User: The target is a PTS EIIA type-4 domain-containing protein from Gammaproteobacteria.

Target sequence: MIGIIVTGHIHFASGMKSAVEAIVGQQQDIEYIDFIEGTSREDLEALLIEAYQKVDQGDGVLFCTDVPSGTPFQVSAQICTDRKPSAALTGSNISILTEAAMERDSFTNVADLVCHLTEVGKLAIQSISF

Starting nanobody, numbered sequentially: EVQLVESGGGLVEAGGSLRLSCVASGLDLDDYNMAWFRQVPGQEREFVSHIRLLIGKTYYADSVKGRFTISRDNAKNAMYLQMNELKPDDTAVYYCAAYNIVLPFSQNPDFALFWGQGTQVTVSS

Co-folded model of the target and the binder:
Amino acid sequence: MIGIIVTGHIHFASGMKSAVEAIVGQQQDIEYIDFIEGTSREDLEALLIEAYQKVDQGDGVLFCTDVPSGTPFQVSAQICTDRKPSAALTGSNISILTEAAMERDSFTNVADLVCHLTEVGKLAIQSISF
Amino acid sequence: EVQLVESGGGLVEAGGSLRLSCVASGLDLDDYNMAWFRQVPGQEREFVSHIRLLIGKTYYADSVKGRFTISRDNAKNAMYLQMNELKPDDTAVYYCAAYNIVLPFSQNPDFALFWGQGTQVTVSS
């Protein structure tokens, strides 16, 4: 099973945890790491490496982050250069996270999961004109 | 107008087989995840089977696993439930339902966008 780490600014990760668990229930091998005020980039890196070790079951690890080019995404991407198989995805919405939580066991590698989650995330953005 | 129309129900002896159909109009089944539920009078709707389009995965309630098979035919805009080794406990009204394509697998009927009118299946002992 692919491990998942959700991380983002302030309470992005903990807020998403509450929403994800309300929709799909509690899930194993998902860690939620907030990047709160007063946390250094190096402190975040240490927390994400610790989370990586907790969720890594040998099938790879996916980081899901909040905003493009933000520190959570940059640190996650840096970790991915040293630890494989892995990937980092940014711009996460609730549909990406609920799909990852419920359907990651249908994927044998992180790259295929990322491709699928990217499609789900885009399809989930819908609007009604008035 | 969106309609889901179930057919193929009826009376069958225990151990027998039936194939249910759900034909859609006003929507394209290629844009939805599809499910079967069943209901006995006085009880809540019970999850039976679900098919996710984007990942091509099928899900079954434990009570029907190995006996029932969900499938779809895109050319006919239809979904099917093949029911084998039928038991008296399978007697119910069977409903098809459509779910948003991006919603992960759910047994919760409240997330369904559209429902059919149902078809009766009666299994005699």
């Amino acid at each position: 099973m692919i491990g998942i780490i959700v991380t983002g600014h302030i309470h992005f990760a903990s807020g998403m945890k509450s929403a994800v668990e309300a929709i799909v229930g509690q899930q194993q091998d998902i860690e939620y790491i907030d990047f709160i005020e007063g946390t250094s980039r190096e402190d975040l890196e240490a927390l994400l490496i610790e989370a990586y070790q907790k969720v890594d079951q040998g099938d790879g690890v996916l980081f899901c982050t909040d905003v493009p080019s933000g520190t959570p995404f940059q640190v996650s991407a840096q970790i991915c250069t040293d630890r494989k198989p892995s990937a980092a995805l940014t711009g996460s919405n609730i549909s990406i996270l609920t799909e990852a939580a419920m359907e990651r066991d249908s994927f044998t590698n992180v790259a295929d999961l990322v491709c699928h989650l990217t499609e789900v995330g885009k399809l989930a953005i819908q609007s009604i004109s008035f | 107008e969106v309609q889901l129309v179930e057919s193929g129900g009826g009376l069958v002896e225990a151990g027998g087989s039936l194939r249910l159909s759900c034909v859609a109009s006003g929507l394209d089944l290629d844009d939805y995840n599809m499910a079967w539920f069943r209901q006995v009078p006085g009880q809540e709707r019970e999850f039976v089977s679900h098919i996710r389009l984007l990942i091509g995965k099928t899900y079954y309630a434990d009570s029907v696993k190995g006996r029932f098979t969900i499938s779809r035919d895109n050319a006919k805009n239809a979904m099917y439930l093949q029911m084998n080794e039928l038991k008296p406990d399978d007697t119910a009204v069977y409903y098809c339902a459509a779910y948003n394509i991006v919603l992960p697998f759910s047994q919760n009927p409240d997330f369904a966008l559209f429902w059919g009118q149902g078809t009766q299946v009666t299994v005699s002992s």

Model: All structures and outcomes here are computed predictions, not measurements.

User: In the nanobody, I55 in CDR2 rests against target E103, F107 and H116, and V102 in CDR3 against target V120, L123 and A124. What do I55L and V102G do?

Model: This mutant scores below the start, which stays the best design so far. It has no reliable pose, and the two replacements cannot be judged separately.

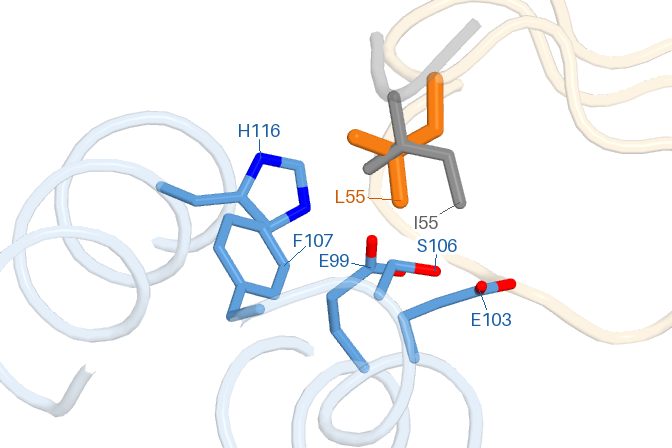
I55L near E103, F107 and H116, with the old side chain gray, the new one orange and target residues blue. These views use one predicted model apiece and draw its polar contacts as dashes; the text follows the consensus of the predictions, so the two can differ.

User: L54 lies against target H116 and L123, and F105 makes a backbone hydrogen bond with target E103. What about L54V with F105W?

Model: The modelled interface deteriorates, with no dependable pose. Valine may be too short, or tryptophan too bulky.

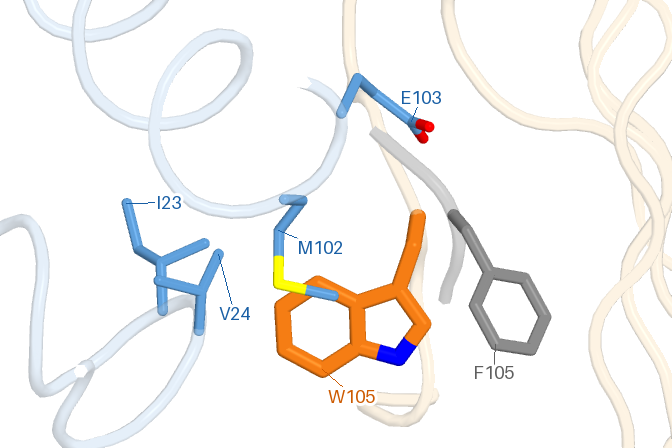
F105W near target I23, V24, M102 and E103.

User: L53 has no steady contact. What if L53G accompanies V102G?

Model: The pair is predicted to be helpful and becomes the best design so far. G53 grazes target H116, and G102 grazes target S95, T98, V120 and A124. D31 gains packing on target L123, L54 on target E119, and K57 forms a salt bridge with target E103, while P104 leaves target M102. The glycines may let the loops settle differently, though V102G also appeared in a weaker mutant.

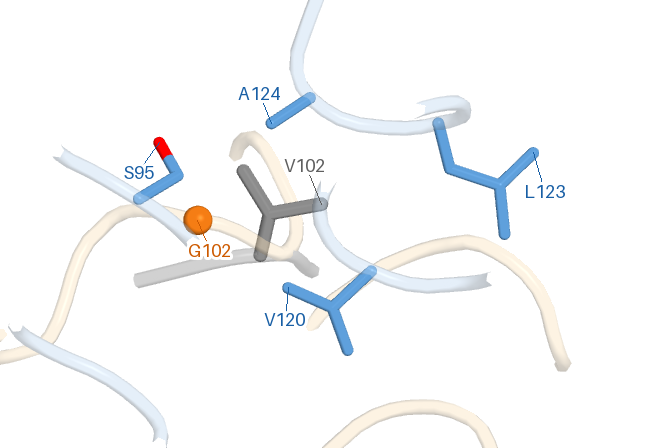
V102G near target S95, V120, L123 and A124.

User: Besides those contacts at D31, G53 and G102, L113 brushes target Q126. How do D31Y, G53S, G102L and L113Y fare?

Model: They score far below the best design so far, and no pose is trustworthy. Added bulk could crowd the interface, but the responsible position is unclear.

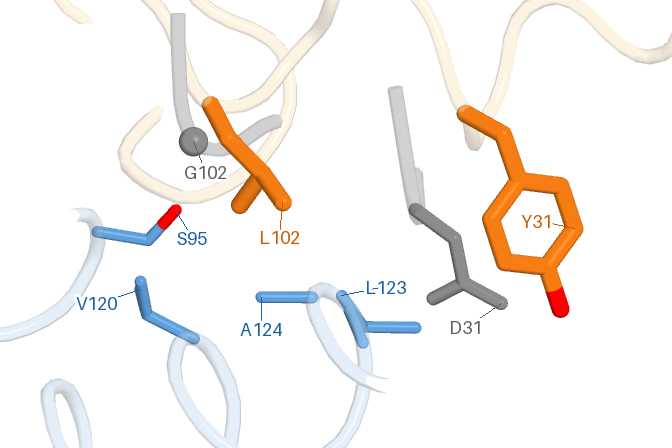
G102L and D31Y near target V120, L123 and A124.

User: R52 forms salt bridges with target E99 and E103, I55 meets target F107 and H116, and P104 meets target I23, V24 and T98. What about R52K, I55A, G102R and P104K?

Model: Binding is predicted to be much weaker, with no clear placement. The mutant probably gives up nonpolar packing while bringing charges toward a hydrophobic patch.

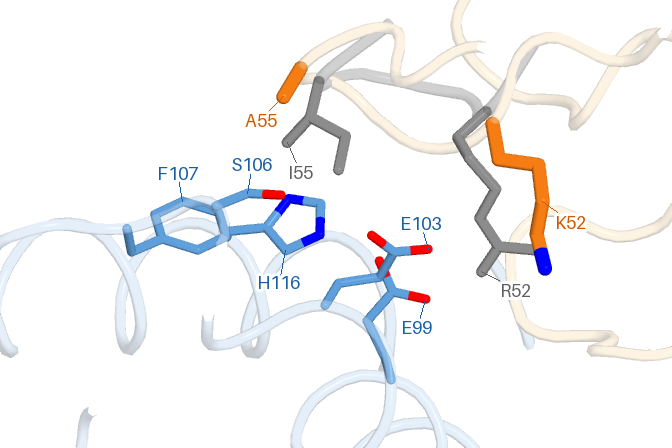
I55A and R52K, laid onto the earlier design's pose, near target E99, E103, F107 and H116.

User: And I55R with P104G, at two of those packing positions?

Model: The modelled interface deteriorates sharply and the pose is uncertain. Arginine may suit target F107 poorly, and glycine lacks proline's rigidity and nonpolar ring.

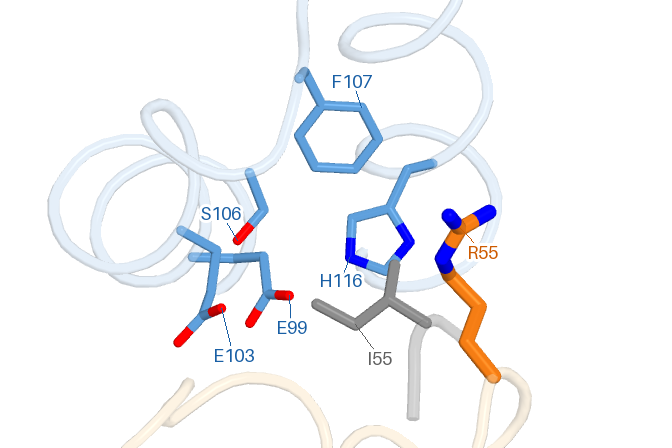
I55R near target E103, F107 and H116.

User: K57 forms salt bridges with target E103 and D105, and G102 touches the target only lightly. What do K57V and G102I do?

Model: They are predicted to be very harmful, leaving no reliable pose. Valine cannot pair with acids, and isoleucine may not fit where glycine sits.

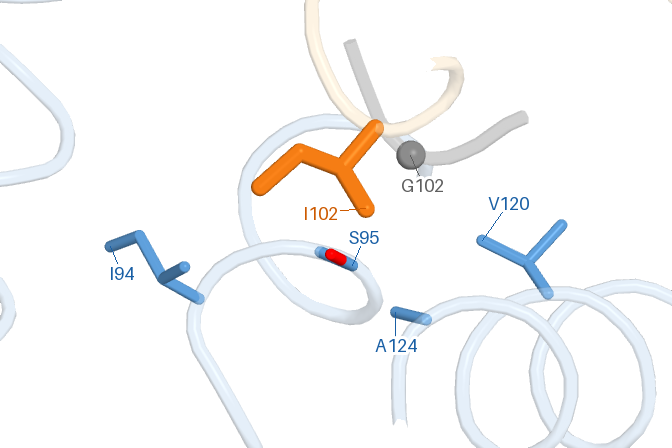
G102I near target I94, S95, V120 and A124.

User: D31 meets target L123, R52 the target glutamates, L54 target H116, E119 and L123, and I101 target V120, L123 and A124. What about D31W, R52Q, L54R and I101V?

Model: This mutant scores far lower and cannot be placed with confidence. Losing R52's charge and disturbing the packing around target L123 are both plausible causes.

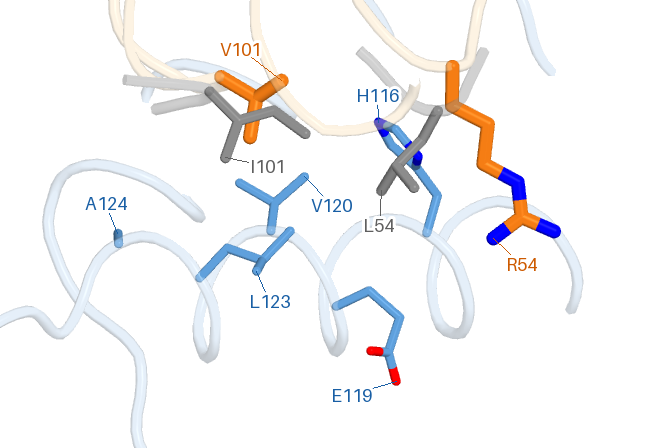
I101V and L54R near target H116, E119, V120 and L123.

User: What about smaller replacements at the L54 and G102 contacts, L54V and G102S?

Model: Predicted binding is far weaker, again without a settled pose. Valine has less reach and serine less backbone freedom, and either could matter.

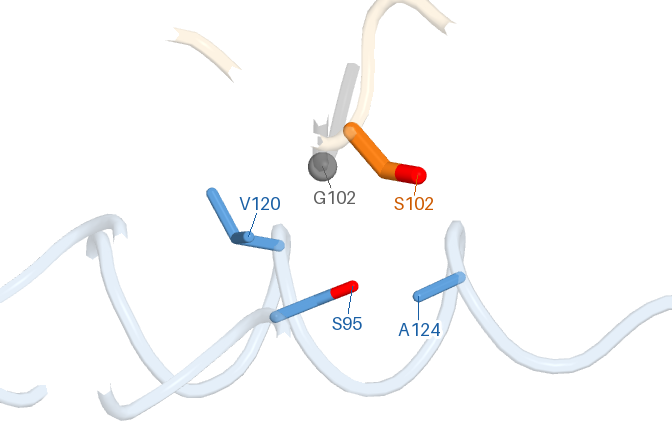
G102S near target S95, V120 and A124.

User: Neither D28 in CDR1 nor S106 in CDR3 steadily touches the target. What do D28T and S106A do?

Model: The modelled interface improves, making this the best design so far. Neither new residue makes steady contact, although F105 gains packing on target M102. The contacts do not explain the gain well, so it may be indirect.

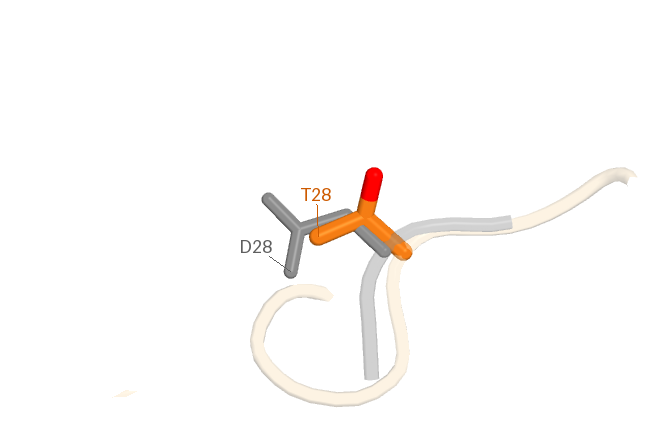
D28T, with no target residue close enough to draw.

User: Y32 brushes target Q126, and Y59 hydrogen-bonds to target E103. How do Y32W and Y59T fare?

Model: They score below the best design so far. W32 packs against target Q126, but T59 makes no steady contact and P104 loses target V24. Threonine is probably too short to replace tyrosine's hydrogen bond.

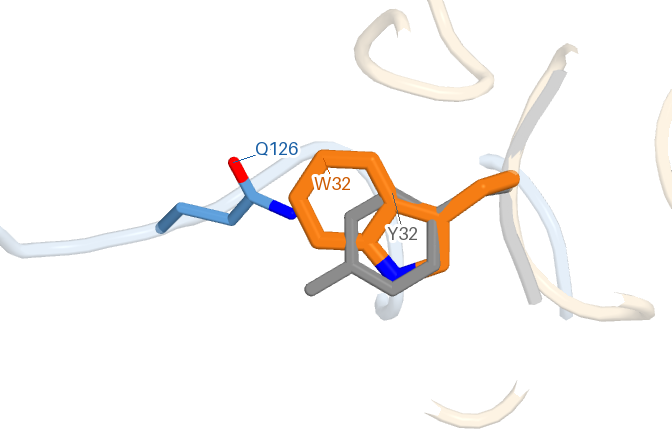
Y32W beside target Q126.

User: N100 hydrogen-bonds to target Q126 and the backbone of target A124, I101 and G102 also lie by A124, and I55 meets target E103, F107 and H116. What about I55R, N100S, I101L and G102A?

Model: The combination is predicted to be very harmful and yields no dependable pose. Both I55R mutants fare badly, which suggests, without isolating it, that charge is unwelcome there.

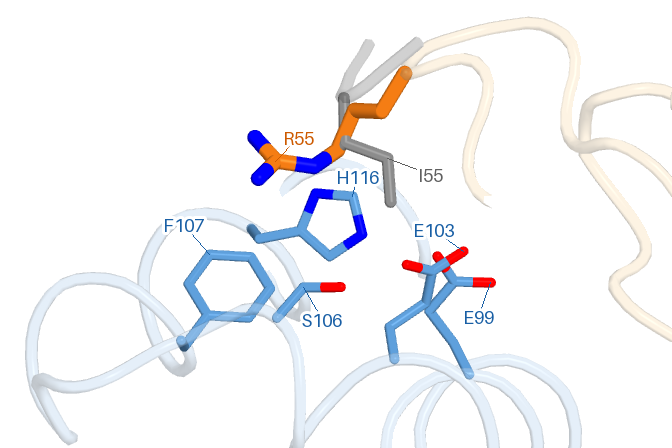
I55R near target E103, S106, F107 and H116.

User: G102 grazes target S95, T98 and A124, while F105 rests on target V24 and M102. What do G102Q and F105V do?

Model: The mutant scores far lower, and its placement is unresolved. Glutamine may crowd the target surface, but the two effects cannot be separated.

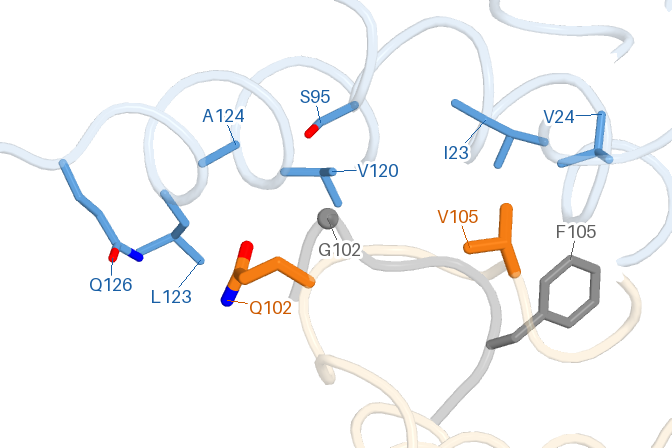
G102Q and F105V near target V24, S95, V120 and A124.

User: L54 meets target H116 and L123, and L113 skims target Q126. What about L54Y with L113I?

Model: The modelled interface deteriorates greatly, with no credible pose. Since L113 is peripheral, an oversized ring at position 54 is the likelier cause.

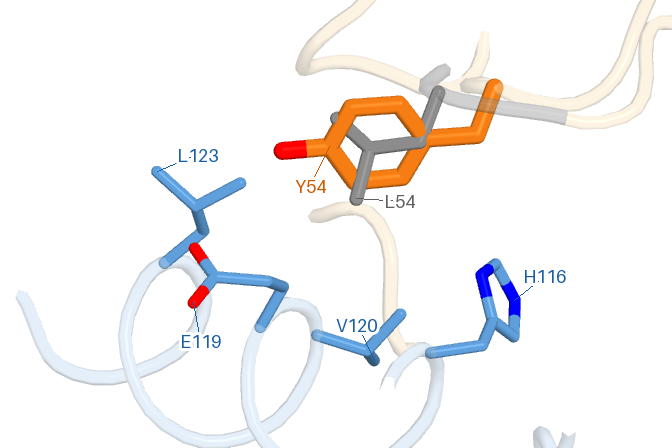
L54Y near target H116, E119, V120 and L123.

User: And L54V with K57N, where K57 pairs with target E103 and D105?

Model: This mutant is predicted to bind more weakly. V54 touches target H116 and E119 but not L123. N57 hydrogen-bonds to target E103 and S106, without the salt bridges. F105 gains target I23 and loses target M102, which P104 picks up. Neutral hydrogen bonds and a shorter side chain at 54 probably do not repay what is lost.

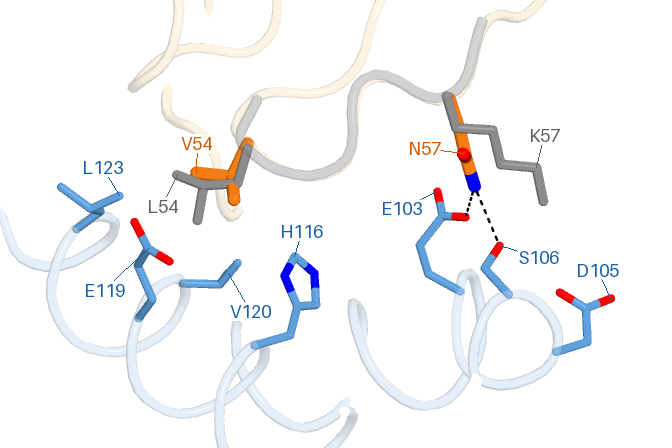
L54V and K57N near target E103, D105, S106, H116 and L123.

User: D30 has no steady contact, I55 meets target E103, F107 and H116, N100 bonds to target A124 and Q126, and F105 meets target V24 and M102. What about D30E, I55L, N100P and F105V?

Model: This mutant is predicted to bind more tightly and becomes the best design so far. L55 packs against target E103, S106 and F107, while E30, P100 and V105 have no steady contact. R52 and Y59 add packing on target E103, K57 hydrogen-bonds to target S106, and L54 loses target H116. CDR2 may sit more snugly, and proline may stiffen CDR3. No single replacement earns the credit, and I55L and F105V each appeared in weaker mutants too.

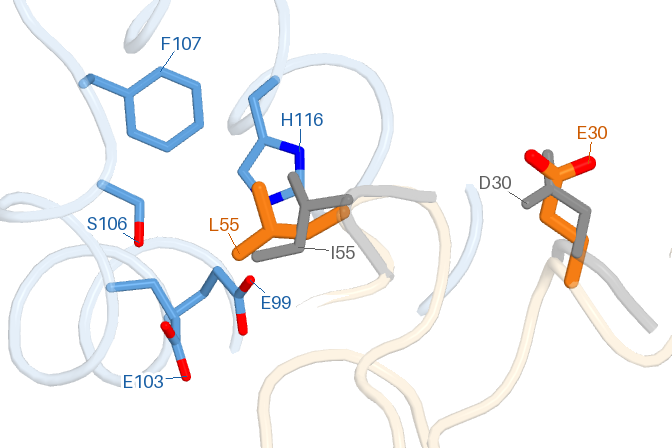
I55L and D30E, with target E103, S106, F107 and H116.

User: D31 rests on target L123, and R52 pairs with target E99 and E103. How do D31I and R52H fare?

Model: They score far below the best design so far. I31 makes no steady contact. H52 touches both glutamates and hydrogen-bonds to target E99, but the salt bridges vanish. L54 and L55 gain target H116, while packing is lost between L55 and target S106, Y59 and target E103, and I101 and target L123. Mostly neutral histidine is probably a poor substitute for arginine here, though D31I may contribute.

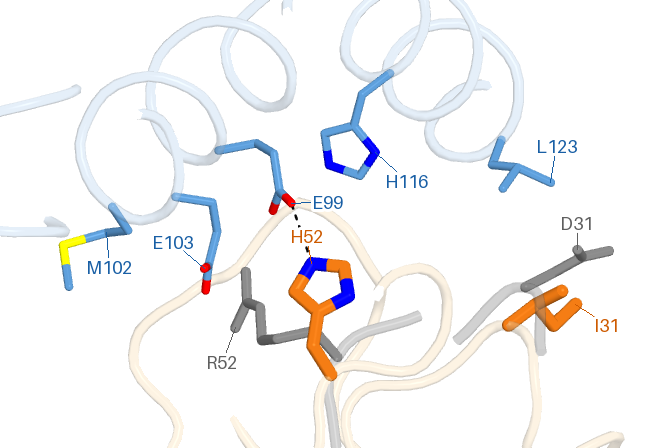
R52H and D31I near target E99, E103 and L123.

User: D31 touches target L123, and G102's backbone now hydrogen-bonds to target T98. What about D31G with G102F?

Model: The pair is predicted to be very harmful, and no reliable pose emerges. A phenyl ring may prevent the close backbone approach, while G31 has no side chain to pack.

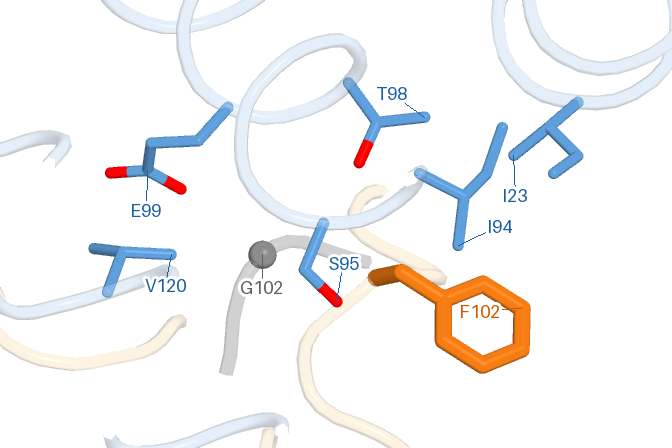
G102F near target I94, S95, T98 and V120.

User: Which design is best overall, and what does this target want?

Model: The best carries D28T, D30E, L53G, I55L, N100P, V102G, F105V and S106A. It scores far above the start, with a moderately confident predicted interface.

Final sequence: EVQLVESGGGLVEAGGSLRLSCVASGLTLEDYNMAWFRQVPGQEREFVSHIRGLLGKTYYADSVKGRFTISRDNAKNAMYLQMNELKPDDTAVYYCAAYPIGLPVAQNPDFALFWGQGTQVTVSS

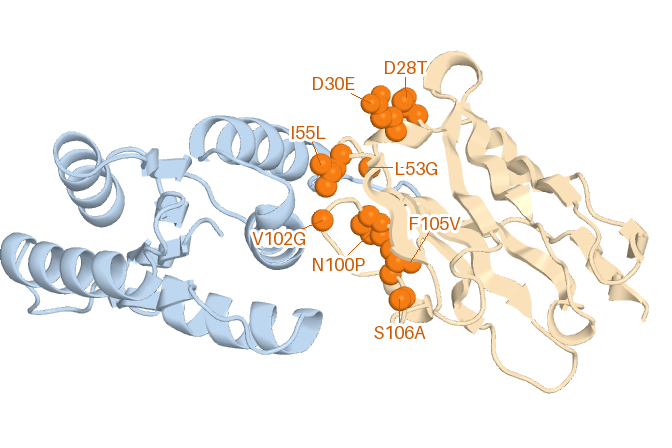
The final complex, with the target pale blue, the nanobody pale orange and side chains that differ from the start as orange spheres.

The predictions favor a CDR2 that complements the target's acidic patch: R52 paired with target E99 and E103, K57 with target E103 and D105, and Y59 hydrogen-bonded to target E103. They favor medium-sized nonpolar side chains alongside, with L54 on target E119 and L123, and leucine or isoleucine at 55 on target F107. In CDR3, I101 covers target V120, L123 and A124, P104 covers target I23, V24 and M102, and G102 brings the backbone close to target T98. D31 adds packing on target L123.

The predictions argue against removing the positive charges at 52 and 57, shortening Y59, replacing D31 or L54, putting a charge at 55 or 104, and restoring a side chain at 102. Every mutant combined several replacements, so these preferences are inferred, and the most consistent is keeping glycine at 102 once it is in place.